Engineer: The target is PTS sugar transporter subunit IIA from an Elusimicrobiota bacterium, possibly just one domain of it: MAKPSIPIKILDILKQENILIDLKAQIKLDALKEMTAQALNKEEPSVKDEIVQALLDRERLGSTGIGSGVAVPHAKSPRVGQIICALSMSKKGIDFQALDQAPVYIVFLLVAPPNSQSEHLNILARIVRLLKDRVFRQALREAKTKEEVVKLIGAEDV

The starting design is a 75-residue minibinder: MKKKKKEIRELFEAIEELFFKLMRALRKALKEIIKEEFGEEEAKKLFKIVDMYFDYIKFRFIVYLIAYEKKLAKQ

Predicted structure:
Amino acid sequence: MAKPSIPIKILDILKQENILIDLKAQIKLDALKEMTAQALNKEEPSVKDEIVQALLDRERLGSTGIGSGVAVPHAKSPRVGQIICALSMSKKGIDFQALDQAPVYIVFLLVAPPNSQSEHLNILARIVRLLKDRVFRQALREAKTKEEVVKLIGAEDV
Amino acid sequence: MKKKKKEIRELFEAIEELFFKLMRALRKALKEIIKEEFGEEEAKKLFKIVDMYFDYIKFRFIVYLIAYEKKLAKQ
């Protein structure tokens, strides 16, 4: 990175419109499709399909379910020109095939350009840190609006 | 308590950064070895796989390191 002076924060990348308070999917594939469709709603179906496939290919190396009802699916794709993120909460839970075999209730999806070096990893580390906090996870699951979610992230992602 | 958590977080972020620097050097070296061994055209096919595995390793390291960070911050 030629001239970074301030760490990239989650809200620099996560747009409010890409927050889904009530993700409807109940299995991993459907969750990836639903979140990709929201985050890339202006893209052609073939682009969305390619990105879902990249996310699945990454999942095959090892689940991105990190425990405590959280998954952080991520991939690199040449179809995006910048990092794209989405965040969702599920009321019923998602069979995400997590290693602990427990349902997932919070999903943070990230897609980065192929030559992204540390930016996507810095964002992933920041969100993983927040989502390891039980109080923060509960607040996210109880949030009723996207605006509440933005405020929660902004207060905690220092 | 907030000062302790901030100091622990800064230490672990430094460790993450050093690990990423190491991984970047290893990936570069491996790609050069692959190019020498298989030629440029075949190596390009393998680079995508190499990149995916290095991203996987870095992700797993982050998750494990943060788990320890949170454990220490509770003490």

How does it sit?

Analyst: All structures and outcomes here are computed rather than measured, so real binding may differ. The binder's second helix makes most of the contacts, running from target Leu61 and Lys76, past Val72 and His74, to the target helix bearing Leu121 and Arg129. Its first helix also reaches Leu121 and Arg129.

Engineer: With that as the working design, how does E16D/I62L fare?

Analyst: Binder Glu16 forms a salt bridge with target Arg129, and Ile62 rests on target Leu121 and Ala125. The pair ranks worse, with no reliable placement on the target. Aspartate may fall short, or leucine's different branching may fit poorly, but the effects can't be separated.

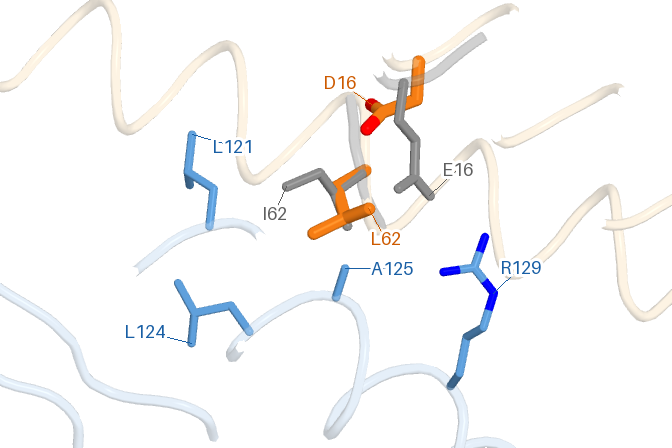
E16D/I62L is shown near target Leu121, Ala125 and Arg129, with old side chains gray, new ones orange and target residues blue. Here and below, any dashes link polar atoms that lie close in one sampled model; the text counts only contacts that most of the models share.

Engineer: What about Y56L?

Analyst: Tyr56, in the binder's second helix, lies against target Arg58, Leu61 and Gly62. The ranking is about the same, so tyrosine stays. Of those contacts leucine keeps only Leu61, suggesting the ring is dispensable.

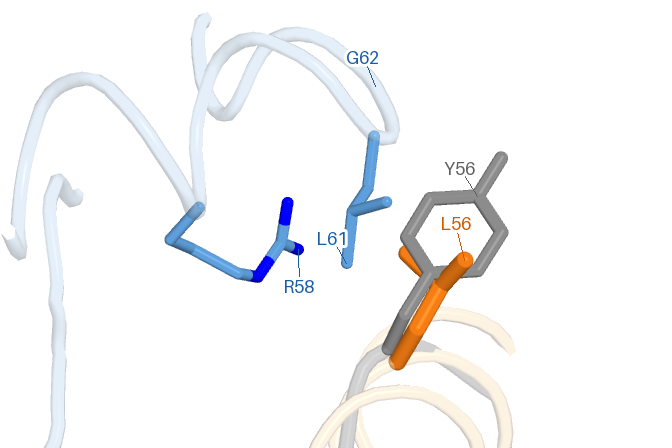
Y56L appears beside target Arg58, Leu61 and Gly62.

Engineer: And F59R, a turn along?

Analyst: Binder Phe59 nestles among target Thr64, Ile66, Val72 and His74. Arginine ranks far worse, and the model cannot place the binder confidently. Burying a charge in this largely nonpolar patch is probably costly.

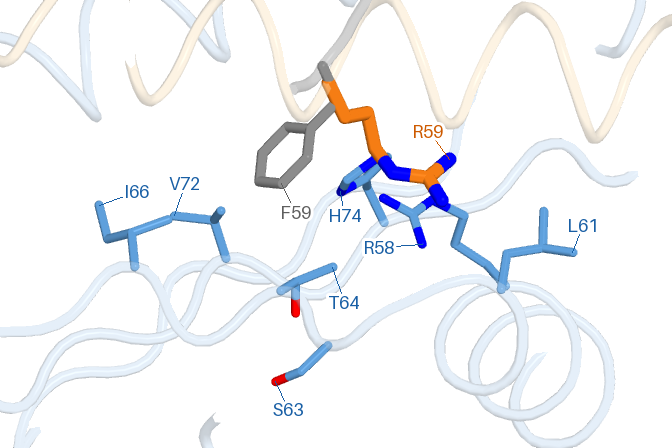
F59R is laid onto the earlier design's pose, among target Thr64, Ile66, Val72 and His74.

Engineer: What does E69K do?

Analyst: Glu69, late in the binder's second helix, makes a salt bridge to target Arg129. The mutation ranks far worse. No dependable pose emerges, plausibly because attraction to the arginine becomes repulsion.

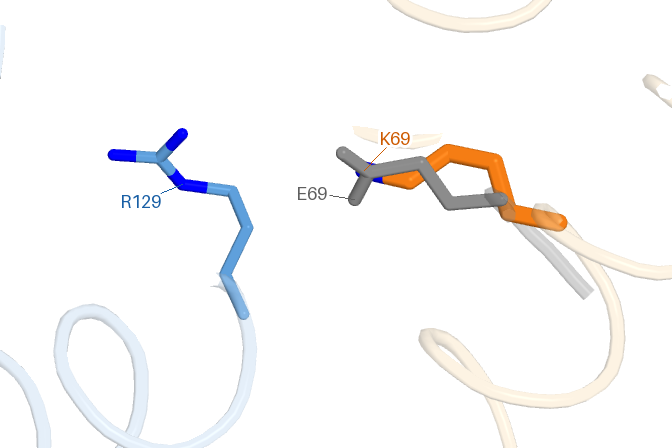
E69K is drawn with target Arg129.

Engineer: How about F59S?

Analyst: This replaces the ring lying on target Thr64, Ile66, Val72 and His74. It ranks far worse, leaving the pose uncertain. Serine is small and uncharged, so losing the ring's nonpolar bulk seems damaging in itself.

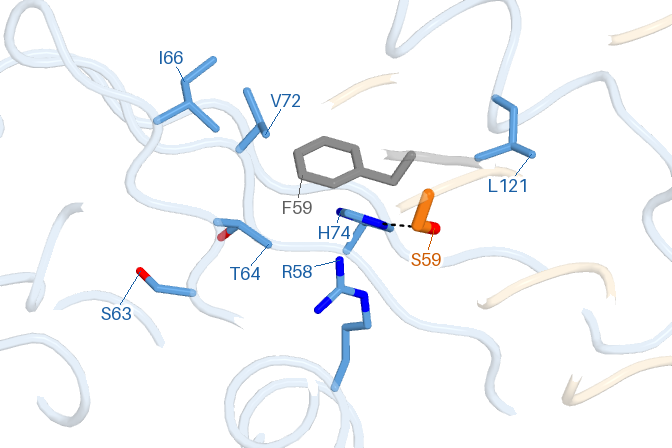
F59S is shown among target Thr64, Ile66, Val72 and His74.

Engineer: What comes of R27K/I66V?

Analyst: Binder Arg27 sits near the similarly charged target Lys76, while the binder's own Ile66 touches target Ala125, Val128 and Arg129. This round is roughly a tie, and neither mutation is kept. Lys27 has no steady partner, and valine meets target Val128, Arg129 and Lys132. A slightly smaller hydrophobic side chain apparently suffices.

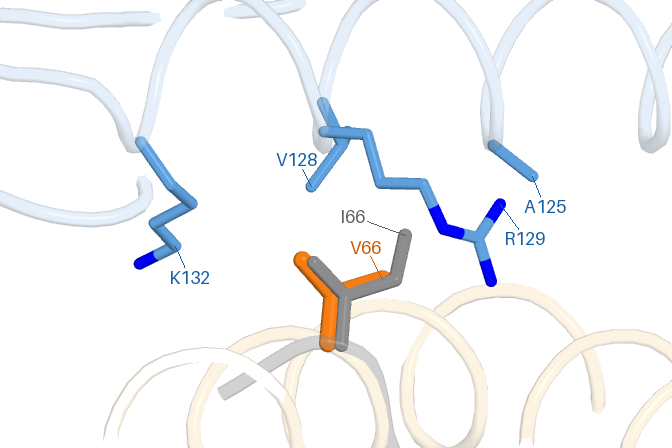
I66V appears with target Ala125, Val128, Arg129 and Lys132.

Engineer: And E36D/Y56K?

Analyst: Binder Glu36 has no lasting target contact, whereas Tyr56 covers target Arg58, Leu61 and Gly62. The ranking hardly moves, and the working design stands. Asp36 stays out of contact, while Lys56 lies along Arg58 and Leu61 and hydrogen-bonds to the latter's backbone. Its carbon chain may stand in for the ring.

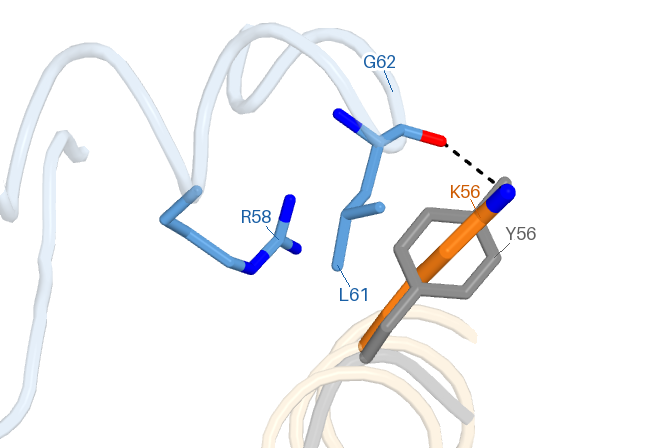
Y56K is drawn beside target Arg58, Leu61 and Gly62.

Engineer: What happens with E69R/K70W?

Analyst: Binder Glu69 pairs with target Arg129, and Lys70 hydrogen-bonds to that arginine's backbone while touching target Lys132. Together the mutations rank far worse, without a trustworthy pose. Charge reversal could explain this, as with E69K, so tryptophan's share is unknown.

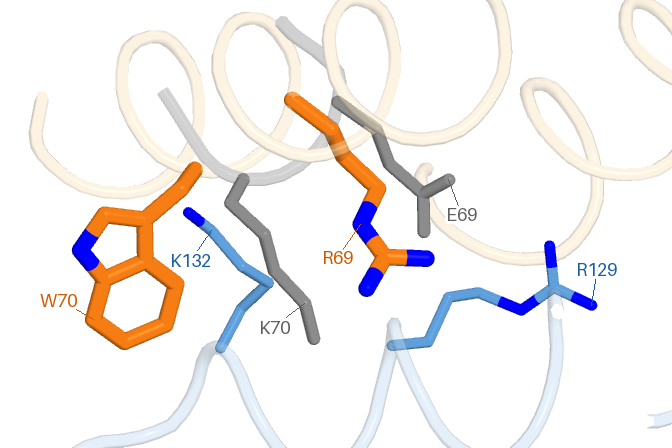
E69R/K70W is shown with target Arg129 and Lys132.

Engineer: How does I66E do?

Analyst: Binder Ile66 rests against target Ala125, Val128 and Arg129. Glutamate ranks far worse, and the binder's placement becomes unclear. Despite the positive charges nearby, this spot seems to need nonpolar packing.

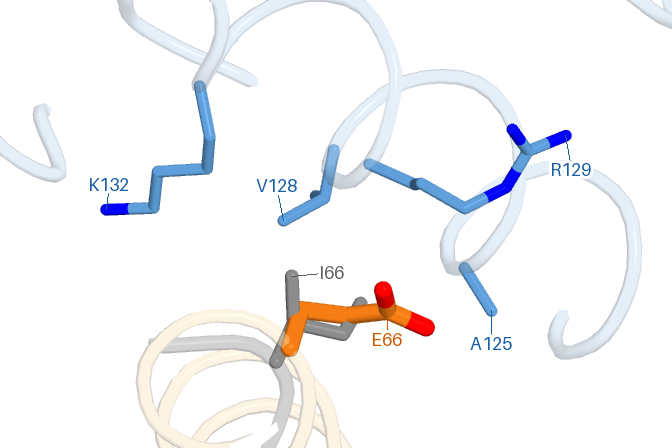
I66E appears near target Ala125, Val128, Arg129 and Lys132.

Engineer: And E69A?

Analyst: This trims the glutamate bridging to target Arg129 down to a methyl group. The design ranks worse and has no convincing pose. Alanine adds no repulsion, so the salt bridge itself probably contributes.

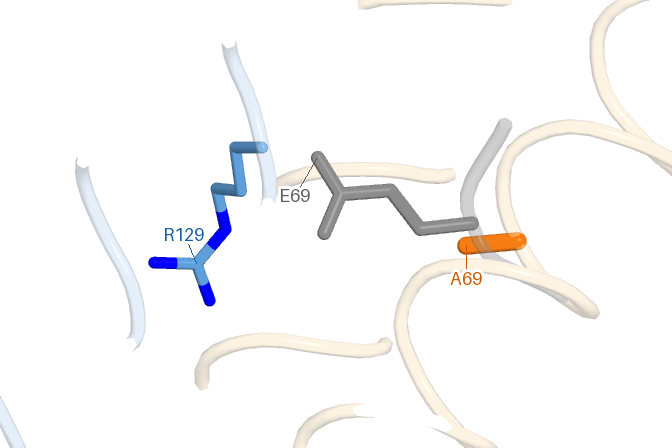
E69A is drawn beside target Arg129.

Engineer: What about K58M?

Analyst: Lys58, midway along the binder's second helix, leans on target Leu121. Methionine ranks far better, and this becomes the working design. It still touches Leu121, while binder Arg24 gains contact with target Gln117 and a hydrogen bond to Ser118, and binder Asp55 hydrogen-bonds to target His120. Removing a charge beside leucine may let this region settle closer.

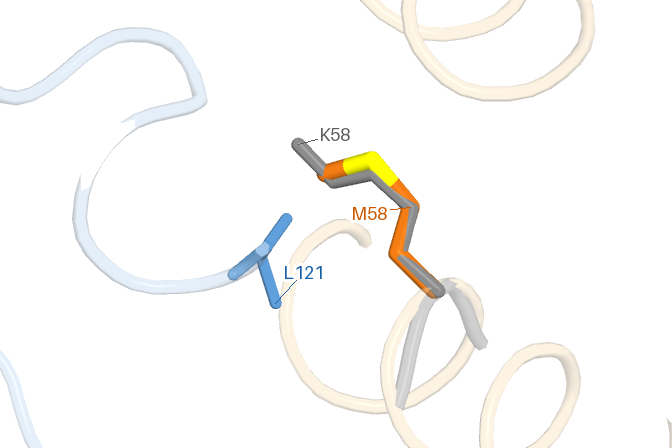
K58M is shown against target Leu121.

Engineer: On that background, how is R9N/V63M?

Analyst: Binder Arg9 touches target Arg129, close to its charge and that of Arg126, and binder Val63 meets target Ile66. The pair ranks worse and is dropped. Asn9 has no stable contact, Met63 reaches target Val128 as well as Ile66, and binder Glu13 loses its salt bridge to Arg129. Arg9 may help position that glutamate, or methionine may crowd the interface.

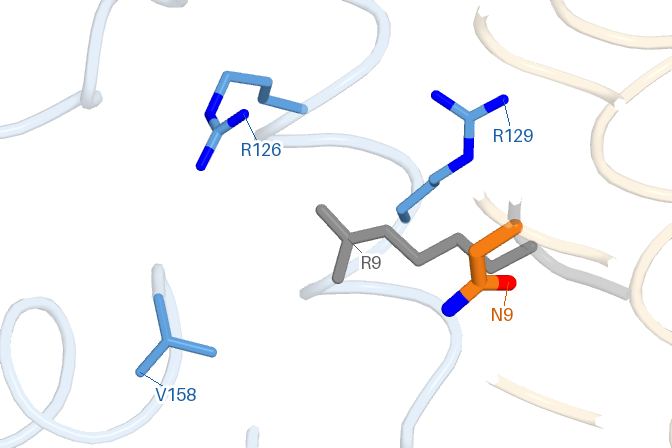
R9N appears with target Arg126, Arg129 and Val158.

Engineer: What does F59Y/I66A give?

Analyst: Binder Phe59 occupies the patch around target Val72, and binder Ile66 covers target Ala125, Val128 and Arg129. The result ranks worse than the working design. Tyrosine hydrogen-bonds to the backbone of target Thr64 but loses target Ile66, while alanine only grazes Val128, Arg129 and Lys132. Poorer nonpolar packing at either site could be responsible.

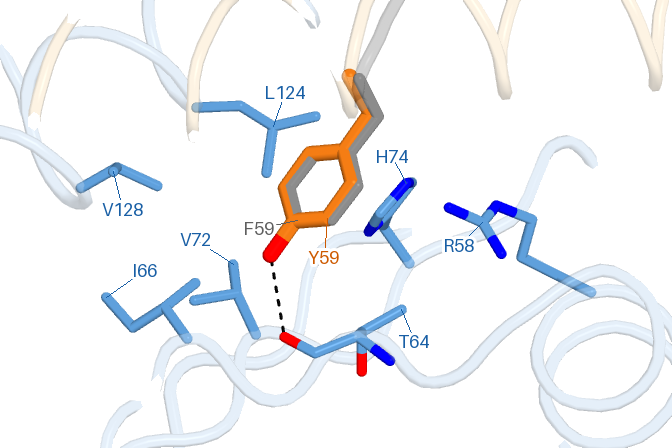
F59Y is drawn among target Thr64, Ile66, Val72 and His74.

Engineer: And K28N/K48Y?

Analyst: Neither lysine, one on each binder helix, contacts the target consistently. This round ranks better, and both mutations are carried forward. Asn28 remains unengaged, Tyr48 just brushes target Ala54, Asp57 and Lys76, and binder Met52 gains target Arg58. These small shifts don't clearly explain the gain.

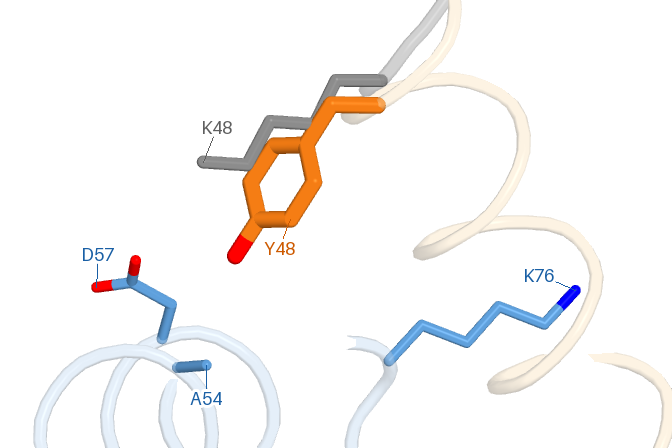
K48Y is shown near target Ala54, Asp57 and Lys76.

Engineer: How does E69R fare by itself?

Analyst: Binder Glu69 still forms its salt bridge with target Arg129. Arginine ranks worse, so glutamate stays. Two positive charges now face each other, and binder Arg9 loses its packing against Arg129, which fits local repulsion.

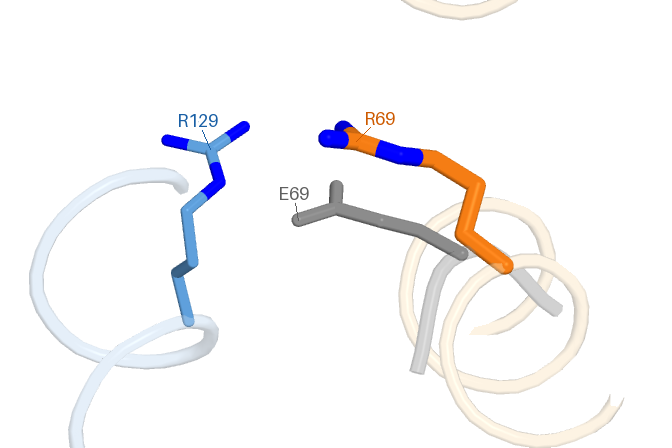
E69R appears beside target Arg129.

Engineer: What about E17Q/M58N?

Analyst: Glu17, on the binder's first helix, skims target Asn122, and Met58 rests on target Leu121. The combination ranks better and becomes the working design. Gln17 hydrogen-bonds to Asn122, Asn58 keeps the Leu121 contact, and binder Asp55 regains packing against target Lys76. Neither mutation can be credited alone, though asparagine's acceptance suggests K58M helped more by removing charge than by adding hydrophobicity.

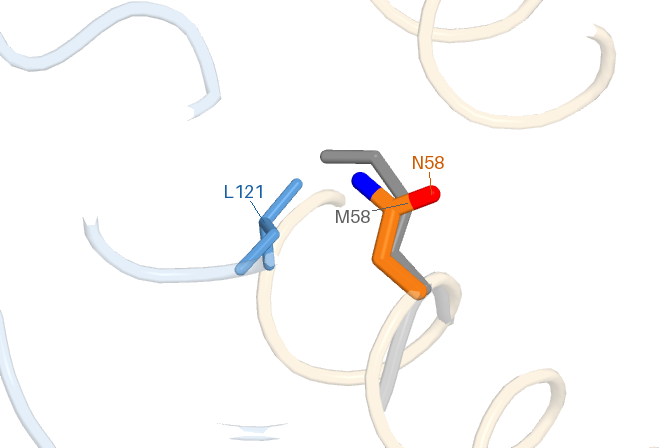
M58N is drawn with target Leu121.

Engineer: And K2E/R27E?

Analyst: Binder Lys2 has no regular partner on the target, and Arg27 lies near target Lys76. The ranking is essentially unchanged, so neither mutation is adopted. Neither glutamate holds a target contact, although binder Arg24 gains a hydrogen bond to target Gln117. As R27K also suggested, the like charge near Lys76 probably costs little.

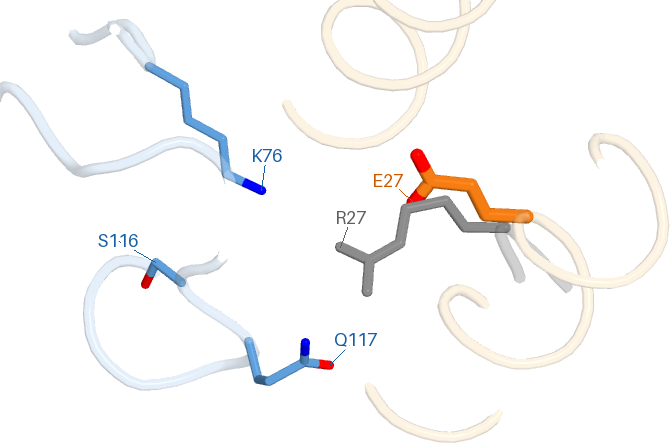
R27E is shown with target Lys76, Ser116 and Gln117.

Engineer: Which design is best overall?

Analyst: The one carrying E17Q/K28N/K48Y/K58N ranks far better than the start and has a confidently predicted interface. Its sequence is: MKKKKKEIRELFEAIEQLFFKLMRALRNALKEIIKEEFGEEEAKKLFYIVDMYFDYINFRFIVYLIAYEKKLAKQ

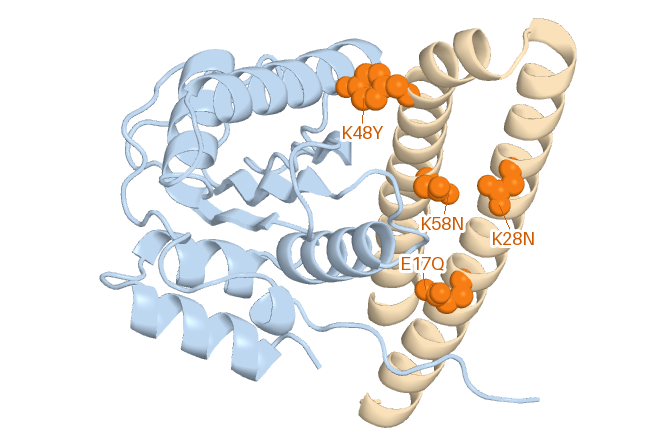
The final complex has the target in pale blue and the binder in pale orange, with side chains that differ from the start as orange spheres.

Engineer: So what does this target want from a binder?

Analyst: The predictions favor a nonpolar face on the second helix, with phenylalanine at binder position 59 against target Thr64, Ile66, Val72 and His74, and isoleucine or valine at 66 against target Val128. Binder Ile62 and Val63 look worth keeping, though they change only in paired mutations.

They also favor glutamate at 69, which joins binder Glu13 and Glu16 around target Arg129, and an uncharged side chain at 58 beside target Leu121. Binder Gln17, Asn28 and Tyr48 belong to better-ranked pairs, with their individual worth unresolved, while positions 27 and 56 appear tolerant. The choices to avoid are arginine or serine at 59, an acid at 66, lysine at 58, and alanine or a positive charge at 69.